Side-chain swaps in a nanobody against aryl-sulfate sulfotransferase

The target is aryl-sulfate sulfotransferase from Pseudomonadota: MCQIFTSAAPDLYASRARAIRLSGVATSLRLENIYWQALEEIGARDGLSVPQLVSRLHDELEQAGTLGDRANFTSFLRVTCTRYLQLQLQGLIPASPEVPIRTLDASAVLAGERRHAQRRQDKCSSRMDAARAA

The starting nanobody, numbered sequentially along the chain, is: EVQLVESGGGLVQAGGSLRLFCAASGFSVSLKEIAWLRQAPGKRREWVALIFGEDMKTYADSVKDRFTISRDNAKNTVSLQMNSLKPEDTAIYFCARYLGLNIDLWGQGTQVTVSS

Computed backbone of the complex, before any changes:
């Protein structure tokens, strides 16, 4: 197990700064290359460049009033990349690259995500109950 | 053997309806990514509808609100209900299974012709 994780290509976790225009302001964002690659994949499904995808996500967070500062936004981007892969594993985002994210029913995806989170909590409770009975 | 076989194609007037069926053998359609694609004469093959996961569904913009994909696990079939058909929907329709990023199984296709 250790060699699988410790032999990752170093370029994947090397960080790079990119200048992206957010709400008309040139902003420097720093992420590890693995996240830039994931954002490129996500954007490509909908015909968006990474700057276009990132700018849209920023605008949506601002309009919802949930974004605080730049550190929160880079954390949001990393979480978004991880969540994308999790949603694919859960069968809530199809693996098919031809299917744009924008065609998905957001309510159905979010409901499915909540069901998977509940299953995870139920398994955790069952393991603790079994450990106590032993 | 592992197969997909389409049926239900035919000739229909514009504004009409048609239902296509995709019968799977050698594997269960449950939880699989099964798509309908189509190819019109002289055009590239295009994705039309997808069913995936626990009955998640999505559609190409050109057919949204007119076409409905469904899965019947008991009969091991996927179907495509096509309403309000237009001449532009004329094509050979294929059902296909995705394995990851790629289609690993194709049906033979069924012709749908919509006359004006």

All structures and binding effects described here are computed predictions, not laboratory measurements.

The first trial swaps tyrosine 98 to isoleucine in the nanobody's CDR3, and predicted binding is reduced. Both side chains rest against target Ser96, but only tyrosine hydrogen-bonds to target Glu98. Binder Glu33 also loses its packing against target Ala95. The missing hydrogen bond need not be the cause, since a β-branched residue may simply fit badly here.

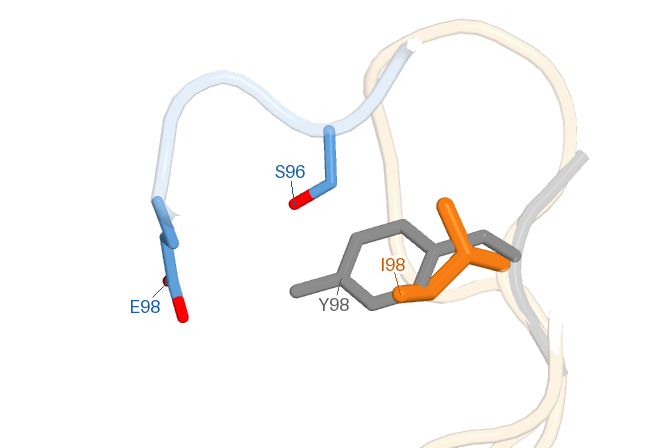
Tyrosine 98 to isoleucine, with the old side chain gray, the new one orange, and target Ser96 and Glu98 blue. In every panel, a dashed line is a polar contact in that particular model; the text counts only contacts that most of the models share.

Leucine 101 to lysine, also in CDR3, scores above the starting design. Leucine only leans on target Pro97, whereas lysine keeps that contact and adds a salt bridge to target Glu41. Its methylenes can stand in for leucine while its amine reaches the acid, which probably explains the gain. This becomes the parent sequence for subsequent swaps.

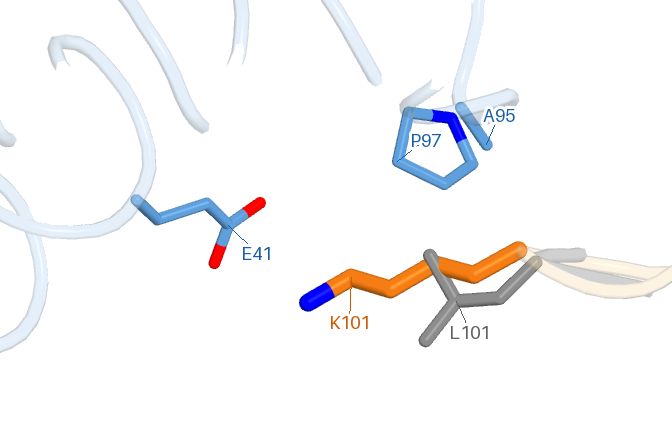
Leucine 101 to lysine, with target Glu41, Ala95 and Pro97.

In CDR2, phenylalanine 52 to tyrosine leaves predicted binding essentially unchanged. Either ring lies along the target loop from Gly91 to Pro94. Tyrosine adds a hydrogen bond to the backbone of target Leu92 but gives up target Leu104, and binder Glu54 loses its salt bridge to target Arg119. The changes may offset each other, and phenylalanine stays.

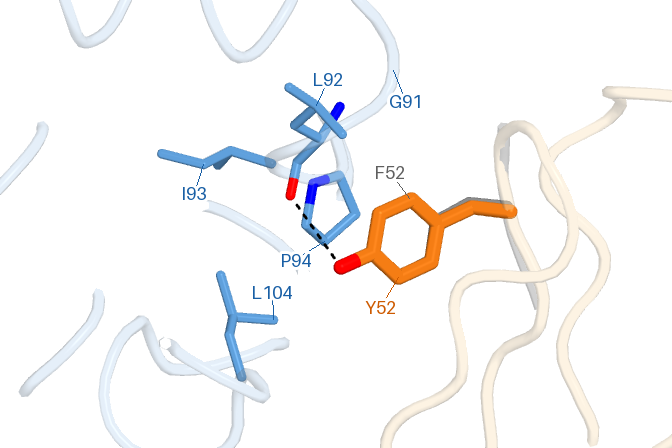
Phenylalanine 52 to tyrosine, with target Gly91 through Pro94 and Leu104.

Glycine 100 to tryptophan in CDR3 scores about level with the parent sequence. Glycine only grazes target Ala95 and Ser96, while the indole settles against target Gln88 and Ala95. Binder Lys101 meanwhile shifts its packing from target Pro97 to Ala95. There seems to be room for bulk but little reward, and the swap is dropped.

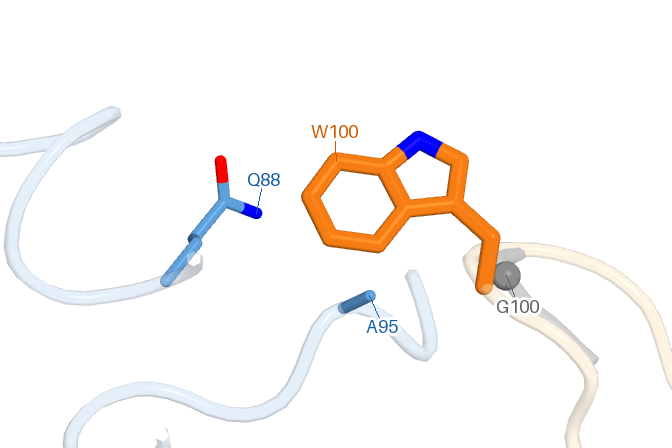
Glycine 100 to tryptophan, with target Gln88 and Ala95.

With asparagine 102 to aspartate, predicted binding is again unchanged. Neither residue at this CDR3 position makes a lasting contact with the target, which may be why the charge matters little. Elsewhere, binder Leu50 picks up target Val99 and binder Glu54 loses its salt bridge. Asparagine is retained.

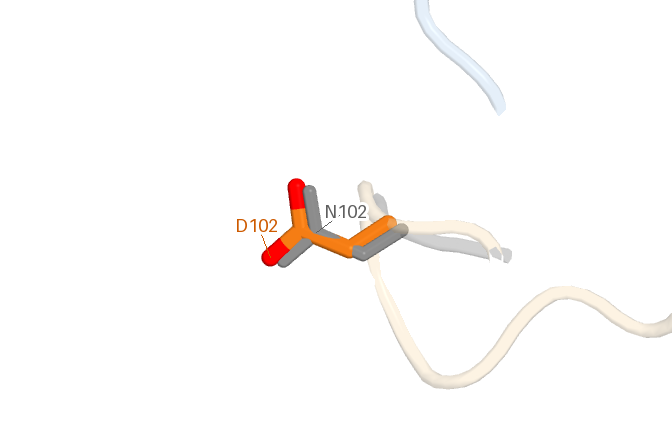
Asparagine 102 to aspartate, with no target residue near enough to draw.

Trimming glutamate 54 to alanine in CDR2 comes out about even in the prediction and is not kept. The salt bridge to target Arg119 disappears with nothing in its place, so I infer that this ion pair contributes little.

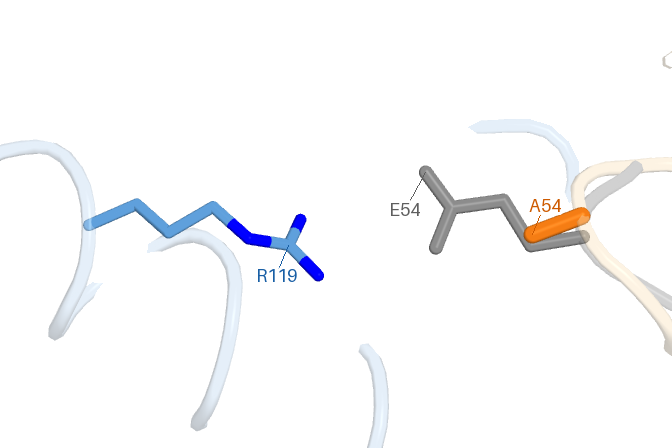
Glutamate 54 to alanine, with target Arg119.

Methionine 56 to isoleucine, nearby in CDR2, scores below the parent sequence. Methionine spans target Leu92 and the helical residues Ala108 and Val109, but isoleucine reaches only Leu92. Binder Leu50 again gains target Val99, and binder Glu54 loses its bridge. The likely problem is that the shorter, branched side chain falls short of the helix.

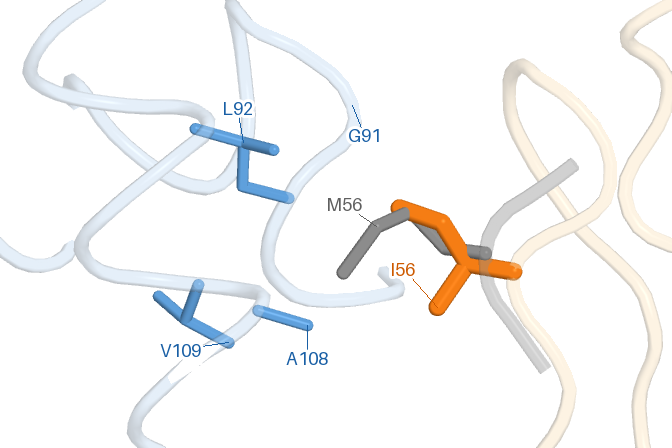
Methionine 56 to isoleucine, with target Gly91, Leu92, Ala108 and Val109.

Glutamate 54 to tryptophan comes out behind in the prediction. The bridge to target Arg119 goes, and the indole finds no stable partner on the target. Alanine loses the same bridge without penalty, so the contacts do not explain this result. The large ring may disturb CDR2 itself.

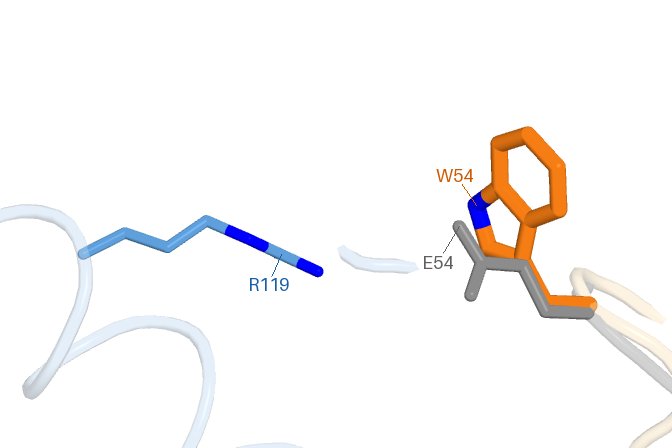
Glutamate 54 to tryptophan, with target Arg119.

Back in CDR3, tyrosine 98 to serine leaves predicted binding about unchanged, and tyrosine stays. Serine merely brushes target Ser96 and has no hydrogen bond to target Glu98. Both the ring and that bond therefore look dispensable, which suggests that isoleucine's penalty comes from its own shape or hydrophobicity.

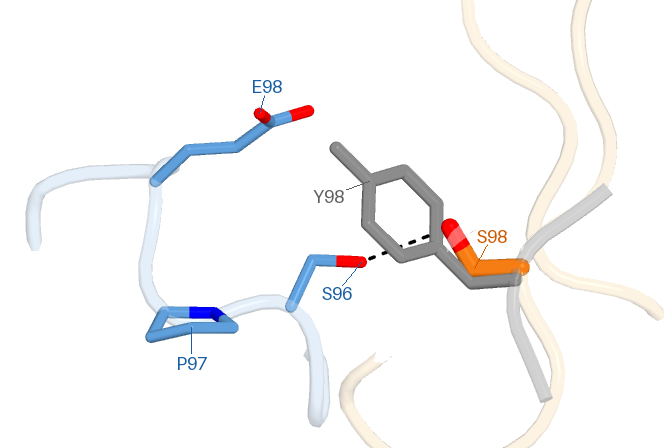
Tyrosine 98 to serine, with target Ser96, Pro97 and Glu98.

The next trial swaps leucine 50 to isoleucine in CDR2, and predicted binding is improved. The side chain trades target Pro94 for Val99, while binder Thr58 gains packing against target Thr103 and binder Tyr98 gains a hydrogen bond to target Ser96. Moving the branch point seems to let the target loop seat better. Ile50 joins Lys101 in the parent sequence.

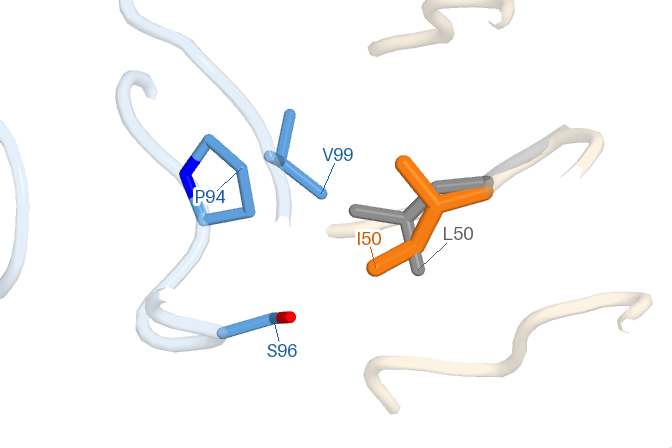
Leucine 50 to isoleucine, with target Pro94, Ser96 and Val99.

Glycine 53 to arginine in CDR2 scores below this new parent sequence. Arginine presses on target Gly91, which glycine hardly reaches, and binder Glu54 pairs with target Arg115. However, binder Phe52 loses Gly91, and binder Glu33 loses its packing against target Ala95 and its hydrogen bond to the Ser96 backbone. The added bulk probably unsettles these contacts with the loop.

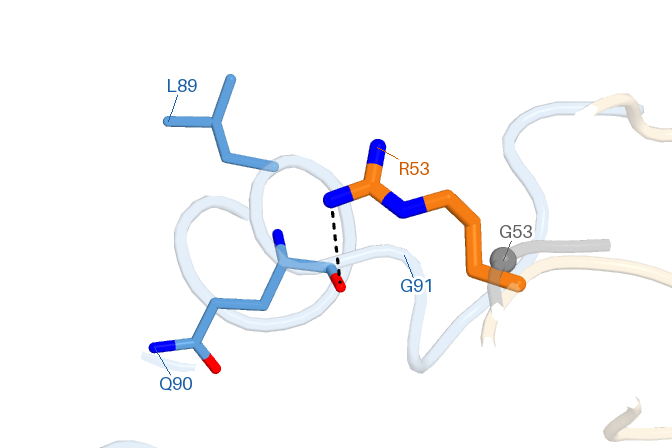
Glycine 53 to arginine, with target Leu89, Gln90 and Gly91.

In CDR1, glutamate 33 to aspartate scores about the same and is not adopted. Glutamate lies against target Pro94 and Ala95 and hydrogen-bonds to the backbone of Ala95 and Ser96. The shorter aspartate only skims the loop, and binder Tyr98 loses its hydrogen bond to Ser96. The contacts do not tell us why these losses cost so little.

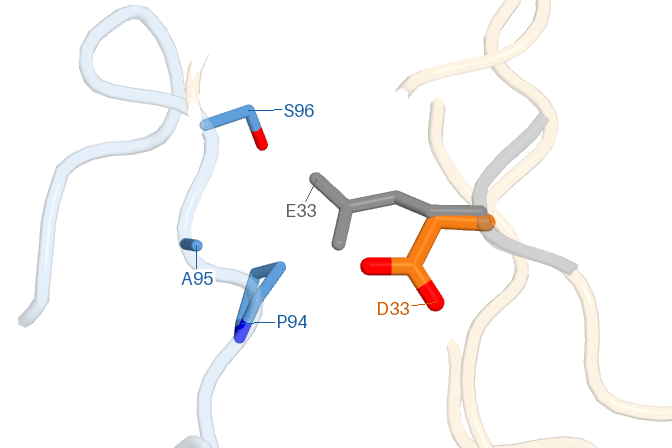
Glutamate 33 to aspartate, with target Pro94, Ala95 and Ser96.

Phenylalanine 52 to glutamate comes out far behind in the prediction. The ring covers target Gly91 through Pro94, whereas the glutamate variant cannot be placed reliably on the target, so there are no new contacts to interpret. Since tyrosine is tolerated, this largely nonpolar stretch probably suits an aromatic face much better than a carboxylate.

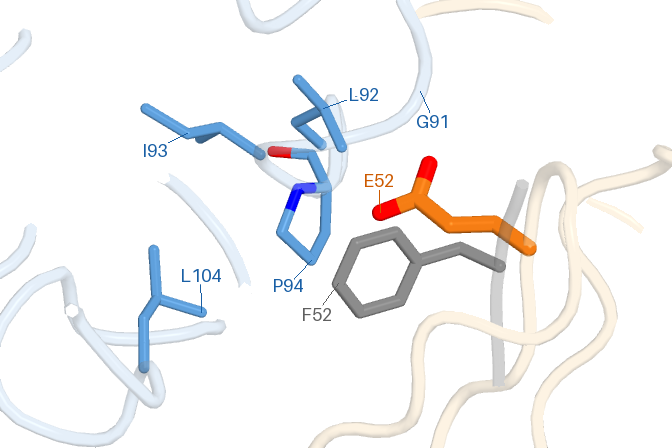
Phenylalanine 52 to glutamate, with target Gly91 through Pro94 and Leu104.

With glutamate 33 to arginine, predicted binding is reduced. Arginine still meets target Pro94 and Ala95 and hydrogen-bonds to Ser96, but glutamate's backbone bonds are gone. Binder Tyr98 exchanges its hydrogen bond to target Ser96 for packing against Glu98. Aspartate sheds those same bonds harmlessly, so size or positive charge is the likelier cause.

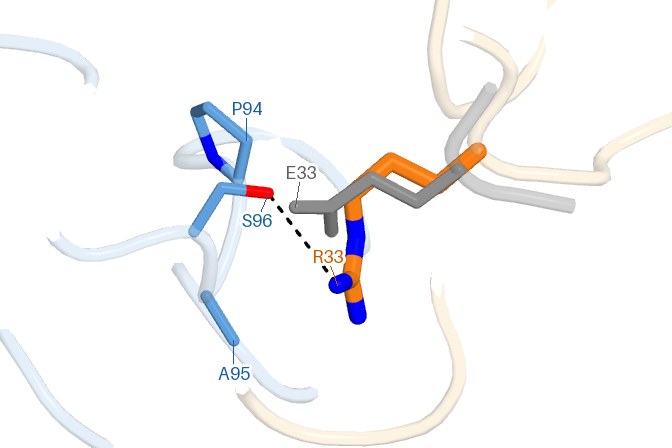
Glutamate 33 to arginine, with target Pro94, Ala95 and Ser96.

Tyrosine 59 to asparagine in CDR2 leaves predicted binding unchanged, and tyrosine remains. Both residues make only glancing contact with target Thr103, so the position appears peripheral.

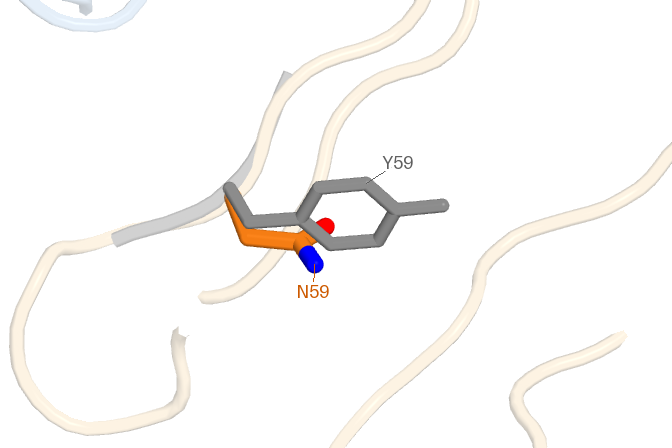
Tyrosine 59 to asparagine, with no target residue near enough to draw.

The best design combines leucine 101 to lysine with leucine 50 to isoleucine. It scores far above the start, although confidence in its predicted interface is only moderate.

Its sequence is: EVQLVESGGGLVQAGGSLRLFCAASGFSVSLKEIAWLRQAPGKRREWVAIIFGEDMKTYADSVKDRFTISRDNAKNTVSLQMNSLKPEDTAIYFCARYLGKNIDLWGQGTQVTVSS

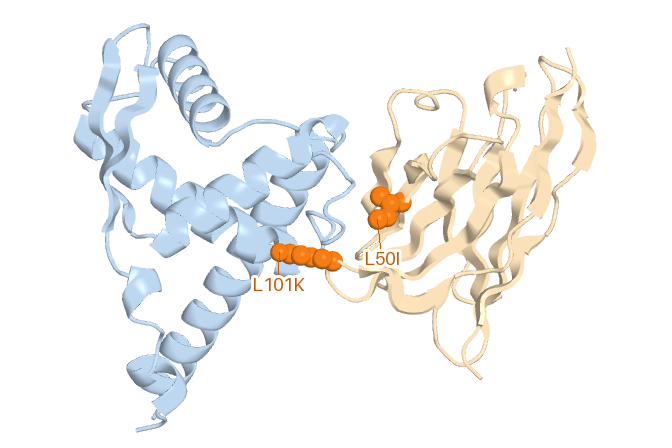
The whole final complex, with the target pale blue, the binder pale orange, and the changed side chains Ile50 and Lys101 as orange spheres.

The predictions favor a binder that covers the target loop from Gly91 to Pro100 with well-fitted nonpolar side chains. That means an aromatic ring at position 52, isoleucine at 50 against target Val99, and a long, flexible methionine at 56 reaching target Ala108 and Val109. They also favor lysine at 101, opposite target Glu41. Binder Trp47 against target Val99 and Pro100, Thr58 against target Thr103 and Leu104, and Asp61 paired with target Arg102 also support the modelled interface, though no swap tests them.

Either acid serves at binder position 33, and either tyrosine or serine at 98, while the swaps at 59, 100 and 102 make little difference. The predictions disfavor glutamate at 52 most of all, followed by arginine at 33 or 53, isoleucine at 56 or 98, and tryptophan at 54.